Q: What surface of the target does the binder cover?

A: The binder, a nanobody, lies across a face built mostly of beta strands, with aromatic and aliphatic side chains bordered by charged ones. The target is Cas6 from Eubacteriales, an endoribonuclease that processes CRISPR precursor RNA.

Q: Here is the target sequence: MNPYTIYVYGQGKEKWEIGDYCVFDITLFGSGTEHAGVYLDALIAAEQKGWGAERIPFRLVHVTDQDSGRLIYAGGKSWIRNLIPRAVSVKERNAAYACLVFDTPLRVVSGNKLFQKLPFDMVIQFLTRRISLMTARYTDFNLEWDIEEMMRQAAEIRTVGESWKEIPFFRYSMNQRDGKLELASKMGWILYEGDLSPFVPVLELGSRLRLGKGATIGFGHYNIYYDK

And here is the starting nanobody: QVQLQESGGGLVQPGGSLRLSCAASGRTSSTLASSWFRQAPGKEREFVAVAFTFFNEDFYADSVQGRFTVSRDDAKNTVYLQMNSLKPEDTAVYYCAIFALRENGKFLIYWGQGTQVTVSA

Predicted starting complex, target first:
Amino acid sequence: MNPYTIYVYGQGKEKWEIGDYCVFDITLFGSGTEHAGVYLDALIAAEQKGWGAERIPFRLVHVTDQDSGRLIYAGGKSWIRNLIPRAVSVKERNAAYACLVFDTPLRVVSGNKLFQKLPFDMVIQFLTRRISLMTARYTDFNLEWDIEEMMRQAAEIRTVGESWKEIPFFRYSMNQRDGKLELASKMGWILYEGDLSPFVPVLELGSRLRLGKGATIGFGHYNIYYDK
Amino acid sequence: QVQLQESGGGLVQPGGSLRLSCAASGRTSSTLASSWFRQAPGKEREFVAVAFTFFNEDFYADSVQGRFTVSRDDAKNTVYLQMNSLKPEDTAVYYCAIFALRENGKFLIYWGQGTQVTVSA
Repeated sequence: MNPYTIYVYGQGKEKWEIGDYCVFDITLFGSGTEHAGVYLDALIAAEQKGWGAERIPFRLVHVTDQDSGRLIYAGGKSWIRNLIPRAVSVKERNAAYACLVFDTPLRVVSGNKLFQKLPFDMVIQFLTRRISLMTARYTDFNLEWDIEEMMRQAAEIRTVGESWKEIPFFRYSMNQRDGKLELASKMGWILYEGDLSPFVPVLELGSRLRLGKGATIGFGHYNIYYDK
Repeated sequence: QVQLQESGGGLVQPGGSLRLSCAASGRTSSTLASSWFRQAPGKEREFVAVAFTFFNEDFYADSVQGRFTVSRDDAKNTVYLQMNSLKPEDTAVYYCAIFALRENGKFLIYWGQGTQVTVSA
């Protein structure tokens, strides 16, 4: 489990040409924020070596702190102190509906099969596990969750509607037994109904940490919308 | 407050077509998605089709994929559902639903009152 996620802008673009700009975020969590310089150094090294298994050349134009817009890197110079870690603030709210819209591929695997339906208790099971592991590994924070009660409450939440499209995704493994792997995934949306208020903090954290597999390659990002 | 009114339902033979319309009155600051749901007698309401403003493609329930098409006419503030190759199992009350974002960032679901579609030999 790694202390970072990636989000790539311009979802749906299949072909790239020389001179195109690719914009993405890397988000660091917990103690991972103390190593921001290492992540920047890795991006600079990738500029020299090329991107991915095919060593596609690219230029790292600039890096900014997302919230302030201040430069972290440009023109061979870095200002890593301009990157400011921020505490996560999750506001409580009343919610009778929650709509999750996945704008990156989602890979949730159960019994060696990609999900067909995404019941709310499955979402909570994966999110609470991910948040607990990230918290234990990369923070000094102690979670005081009653997981058994949360799962019991989550089972009462119903799905109003959901739909998913299969997304073919291929990746090279740097560990290489096999050169190219298909990562079965889906994109889509889901709407839940019930007493969602107790789950707002988990869902908000999950929107930052990702759901399912592949957070470090940008999978599992969702936007979330609540209605009373 | 937004009010939604569906129309275009009716009786049709298997293999036929219908076009449902959903006229919105009142105004939201923005529409996140325009969608259709349906409810057959004795069953729960189920998803049929959705068009989100930020996806390039629309989404459909498996049971209607390739037969139904959702669309919008923003000038008329109207959502459509084109239903082709209709089957008896498509018989239901069809509901329009608008997923809206208000200027204060609040998300709301507006539901229509429904229109009956009956597919029988």

How are the designs judged?

A: Structures and outcomes alike are computed, not measured, with each mutation's effect inferred from the modelled interface. Each design is made from the best so far, the current lead, and compared with it. Numbering is sequential along each chain, with no antibody scheme.

Q: What does T to V at position 53, in CDR2, do?

A: Predicted binding is reduced, and the complex cannot be modelled reliably. T53 has no steady target contact, so contacts don't explain this. Its hydroxyl, which valine lacks, may help shape the loop.

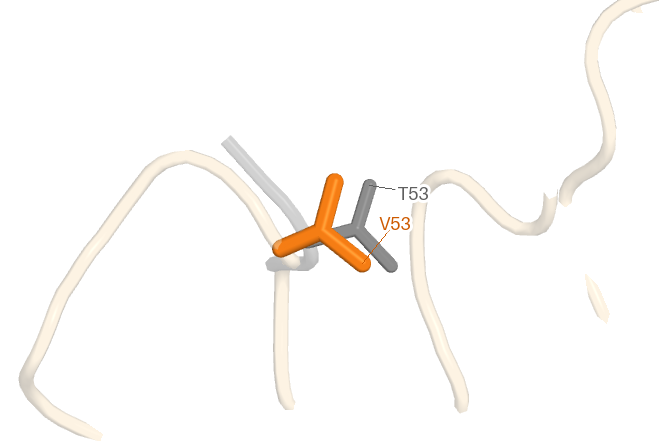
T to V at position 53, with no target residue near enough to draw; close-ups show old side chains gray, new ones orange and target residues blue. Dashes in these pictures mark polar contacts in a single prediction; the text follows the consensus of the predictions, so the two can differ.

Q: And F to Y at position 59, also in CDR2?

A: This design is expected to be a weaker binder, and its placement is uncertain. F59 rests against the target's S163, G188 and W189, where an added hydroxyl may be hard to accommodate.

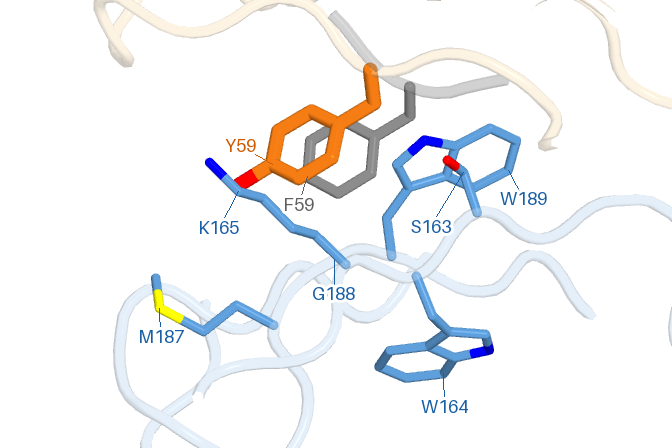
F to Y at position 59, beside target S163, G188 and W189.

Q: What about L to K at position 108, in CDR3?

A: It is predicted to bind far more tightly and becomes the current lead. Leucine only grazes the target's D227, whereas lysine forms a salt bridge with it, so matching that negative charge probably explains the gain. The binder's F59 also picks up contact with target W164.

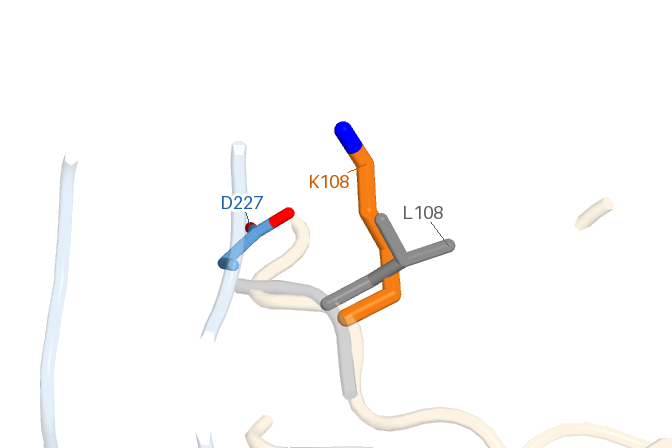
L to K at position 108, beside target D227.

Q: How does G to R at position 105, in CDR3, fare?

A: Predicted binding is greatly reduced. G105 has no stable partner on the target, and the variant has no dependable pose to interpret. This version of the loop may not accommodate a long, charged side chain.

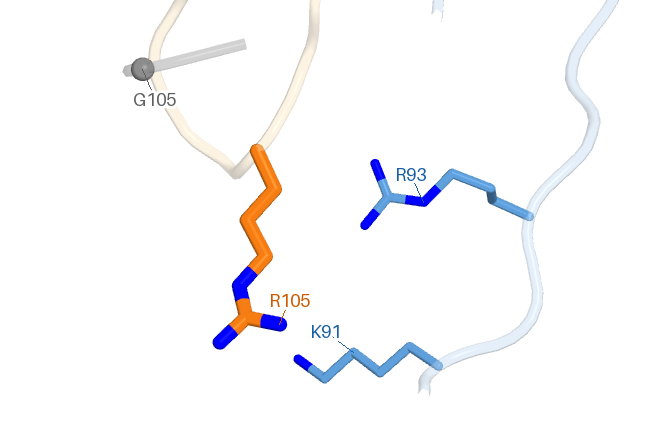
G to R at position 105, overlaid on the earlier design's pose, near target K91 and R93.

Q: Suppose a design combines L to V at position 32, F to R at position 52 and F to Y at position 107?

A: It is expected to be a much weaker binder, with no reliable placement. In the current lead, L32 in CDR1 touches target Y225, F52 in CDR2 covers target V101 and W189, and F107 in CDR3 lies against target C99 and Y225 through D227. Shortening one side chain and making the others more polar could disrupt this packing, but no single mutation can be blamed.

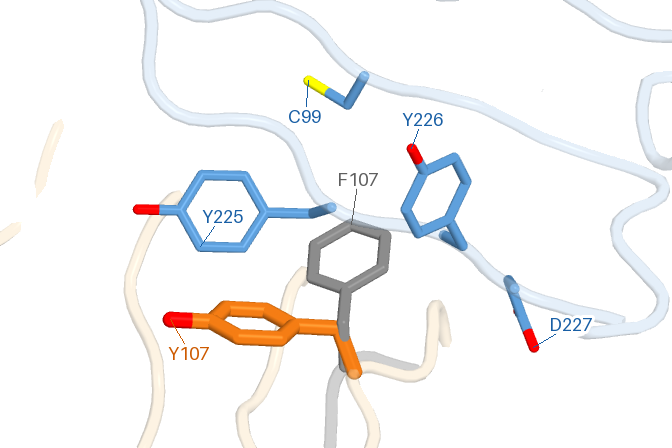
F to Y at position 107, overlaid on the earlier design's pose, with target C99 and Y225 through D227.

Q: What happens with F to L at position 59?

A: The design is predicted to bind far more weakly, and its pose is uncertain. The ring of F59 spans target S163, W164, K165, G188 and W189. Leucine is also hydrophobic, but its shorter, branched shape may fit that stretch poorly.

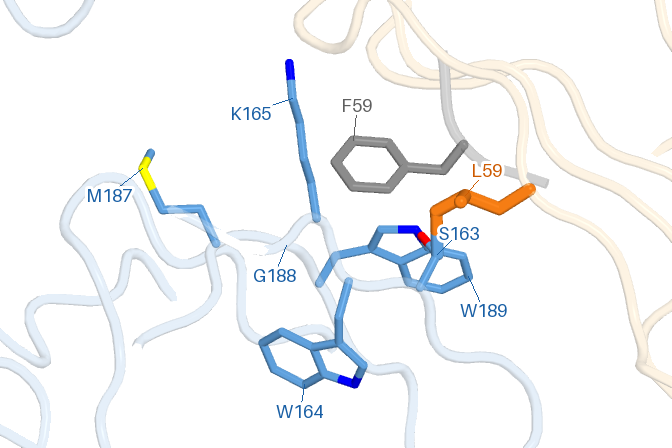
F to L at position 59, with target S163 through K165 and M187 through W189.

Q: Within CDR3, what about L to T at position 101, F to L at position 107 and I to L at position 109?

A: Predicted binding is sharply reduced, leaving no trustworthy model of the complex. Beforehand, L101 and F107 both touch target Y225, while I109 meets target Y97 and L191 and makes a backbone hydrogen bond to D227. Lost hydrophobic coverage is a plausible cause, though the mutations' effects cannot be separated.

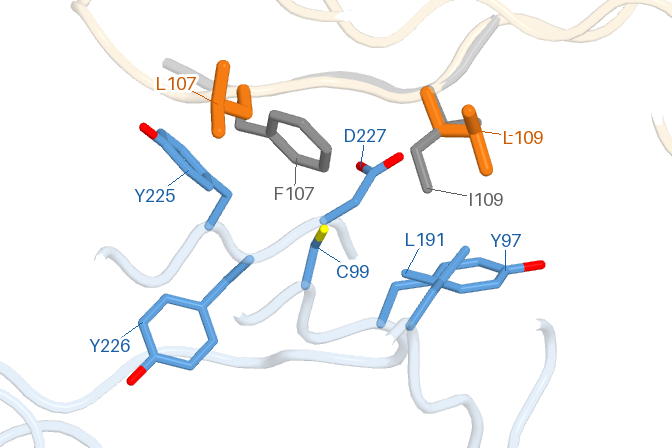
F to L at position 107 and I to L at position 109, overlaid on the earlier design's pose, with target Y97, L191 and Y225.

Q: And K to N at position 106?

A: Predicted binding is improved, and this becomes the current lead, keeping K108. Neither lysine nor asparagine holds a steady target contact here, so the contacts offer no explanation. The effect may come indirectly through the shape of CDR3.

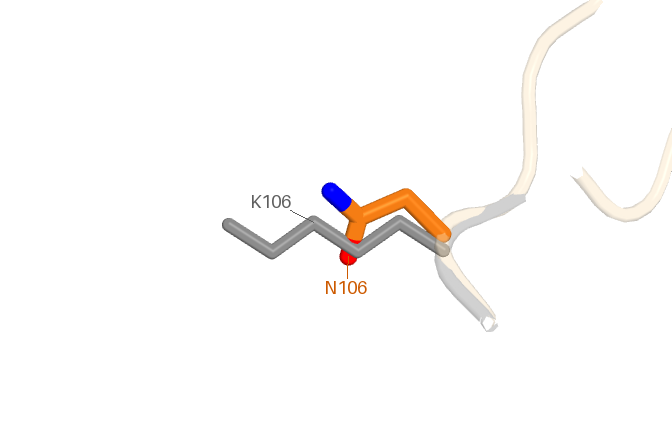
K to N at position 106, with no target residue near enough to draw.

Q: What comes of F to W at position 52, F to I at position 59 and F to M at position 107 together?

A: That design is predicted to bind more weakly. W52 keeps target V101 and W189 and adds C99, and M107 retains much of the old packing, with a backbone hydrogen bond to target Y226. However, I59 only brushes target S163 and W189, and the binder's D58 loses its backbone hydrogen bond to target K165. Looser contact there may be responsible, but it isn't isolated.

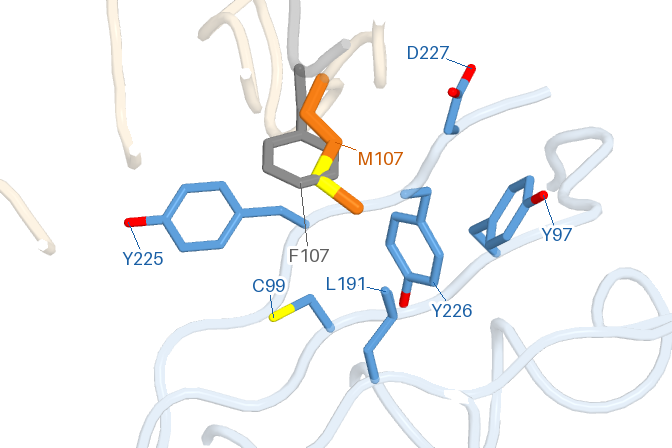
F to M at position 107, with target C99 and Y225 through D227.

Q: What does G to R at position 105 do in the current lead?

A: This time the design is expected to be a stronger binder, and it is carried forward. Where glycine has no steady contact, arginine forms a salt bridge with target E204 and hydrogen bonds to the backbone of I224, while its own backbone pairs with that of Y226. These apparently outweigh sitting near the target's positive R93, and the binder's I109 losing contact with target L191 and D227. The earlier design with this mutation differs only in having K106, so the neighbouring residue changes the outcome.

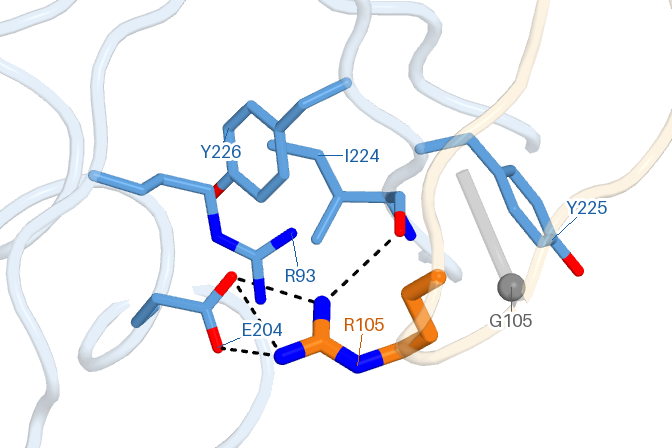
G to R at position 105, with the old binder overlaid on the new pose, near target R93, E204 and I224 through Y226.

Q: How about L to I at position 32?

A: Predicted binding is reduced. Both isomers touch target Y225. Elsewhere, the binder's F52 loses target C99, while its Y60 and I109 gain contacts with target S163 and L191, respectively. These mixed shifts give no clear reason.

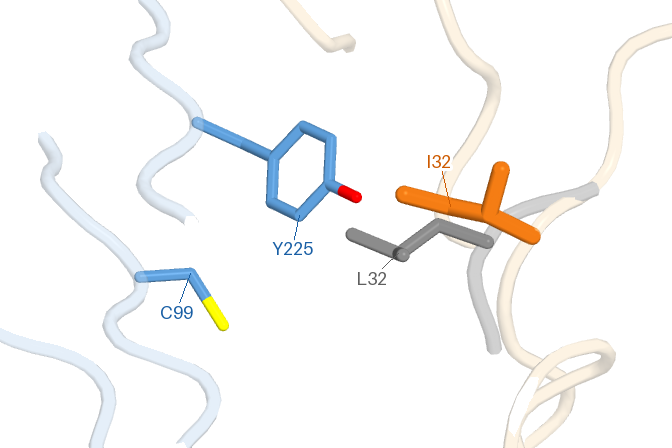
L to I at position 32, beside target C99 and Y225.

Q: And N to G at position 104, in CDR3?

A: Predicted binding is essentially unchanged, so N104 stays. Its hydrogen bond to target R93 uses the backbone, which glycine also provides. The binder's R105 loses its bond to target I224 at no evident cost.

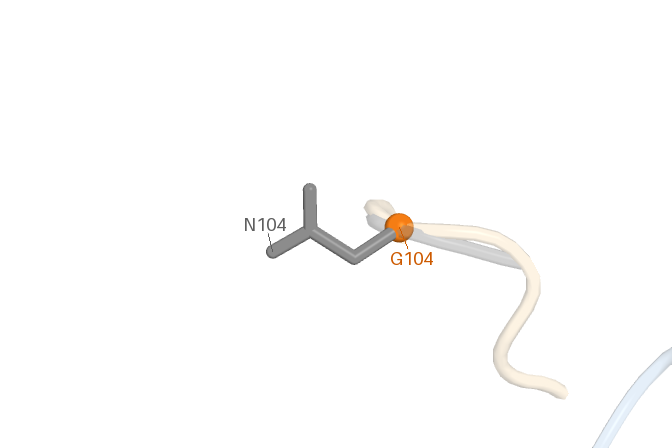
N to G at position 104, with no target residue near enough to draw.

Q: What follows from F to D at position 107?

A: A far weaker binder is expected, with no credible pose. F107 now nestles among target Y97, C99, L191 and Y225 through D227. Aspartate removes the ring and would put a negative charge in a largely hydrophobic site beside D227, both probably unfavorable.

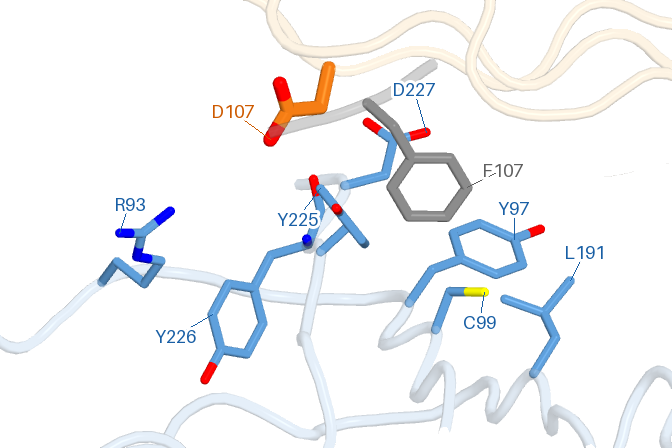
F to D at position 107, overlaid on the earlier design's pose, with target Y97, C99, L191 and D227.

Q: In CDR2, what about V to I at position 50, F to I at position 54 and F to L at position 55?

A: The design is predicted to bind more tightly and becomes the current lead. I50 keeps contact with target W189, and L55 with target V101 and D103. Unlike F54, which has no steady contact by this stage, I54 reaches target V101, N223 and Y225. That may drive the gain, though the mutations come only as a set. Meanwhile, binder D58, F59 and I109 lose contacts with target K165, S163 and Y97, respectively.

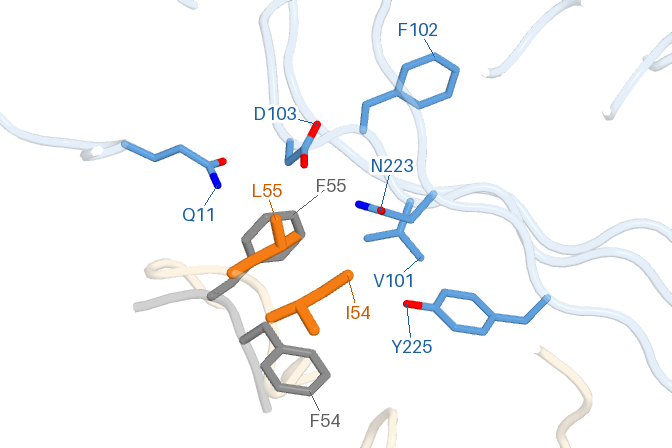
F to I at position 54 and F to L at position 55, with target V101, D103, N223 and Y225.

Q: How does F to W at position 107 fare?

A: Predicted binding is greatly reduced. Tryptophan keeps most of phenylalanine's contacts but loses target Y97. The binder's I54 also loses target Y225, and its R105 the bond to I224, although its F59 regains S163. The larger ring may push its neighbours out of place.

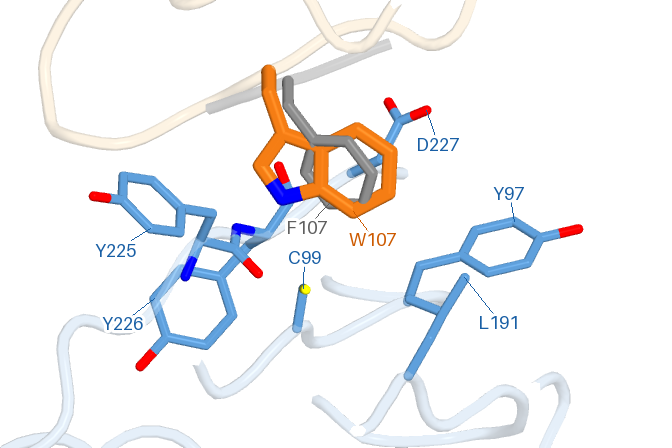
F to W at position 107, with target Y97, C99, L191 and Y225.

Q: What about N to R at position 106?

A: It is predicted to bind about as tightly, and N106 is retained. Asparagine now hydrogen bonds to target R93, whereas arginine puts a like charge near it. The lack of a penalty suggests that charge alone doesn't explain the earlier effects of replacing K106.

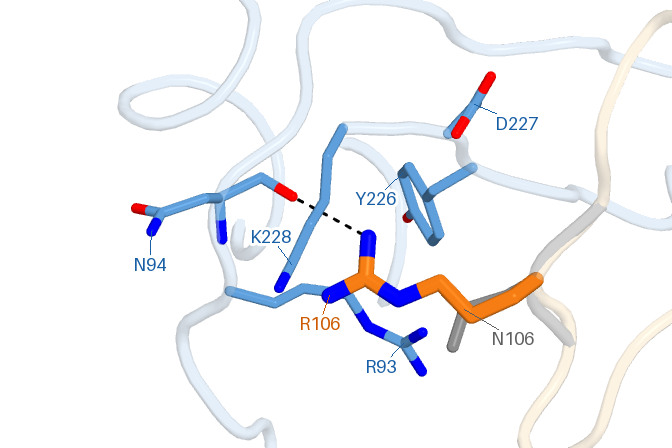
N to R at position 106, near target R93, N94 and D227.

Q: And F to M at position 59?

A: Predicted binding is about the same, so F59 stays. Methionine keeps target K165 and W189, exchanging M187 and G188 for S163 and W164. Its flexible, unbranched chain may follow this surface better than leucine or isoleucine can.

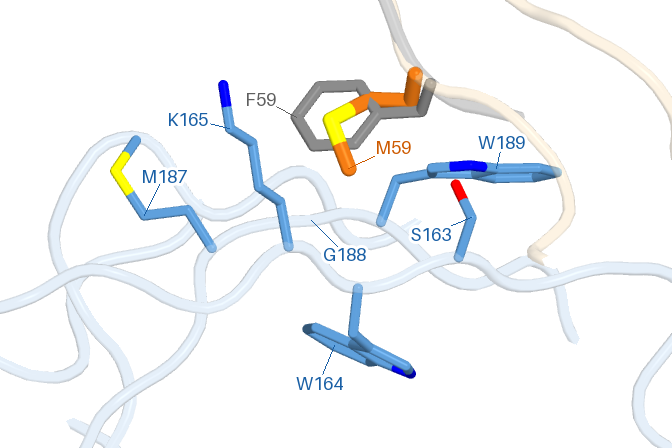
F to M at position 59, with target S163 through K165 and M187 through W189.

Q: Which design comes out best overall?

A: The one carrying I50, I54, L55, R105, N106 and K108. It is predicted to bind far more tightly than the starting nanobody, with a confidently modelled interface.

Its sequence is: QVQLQESGGGLVQPGGSLRLSCAASGRTSSTLASSWFRQAPGKEREFVAIAFTILNEDFYADSVQGRFTVSRDDAKNTVYLQMNSLKPEDTAVYYCAIFALRENRNFKIYWGQGTQVTVSA

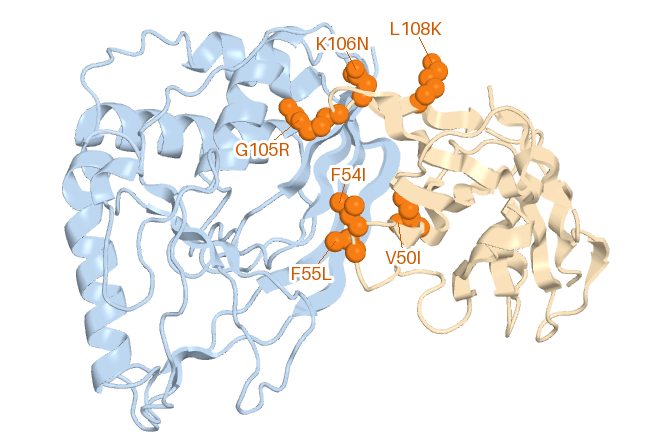
The final complex, with the target pale blue, the binder pale orange and side chains that differ from the start as orange spheres.

Q: So what does this target want from a binder?

A: The predictions favor well-fitted hydrophobic side chains across the strands. Binder F47, I50, F52 and F59 gather around target W189, binder I54 and L55 cover target V101, and binder L32, L101 and F107 meet target Y225. Shape appears to matter: phenylalanine is preferred at 107, leucine over isoleucine at 32, and phenylalanine or methionine at 59.

Around that core, they favor positive side chains that reach acidic partners: K108 for target D227, and R105 for target E204, the latter helping alongside N106 but not K106. They argue against aspartate or tryptophan at 107, tyrosine or leucine at 59, and valine at 53, even though T53 has no steady contact with the target.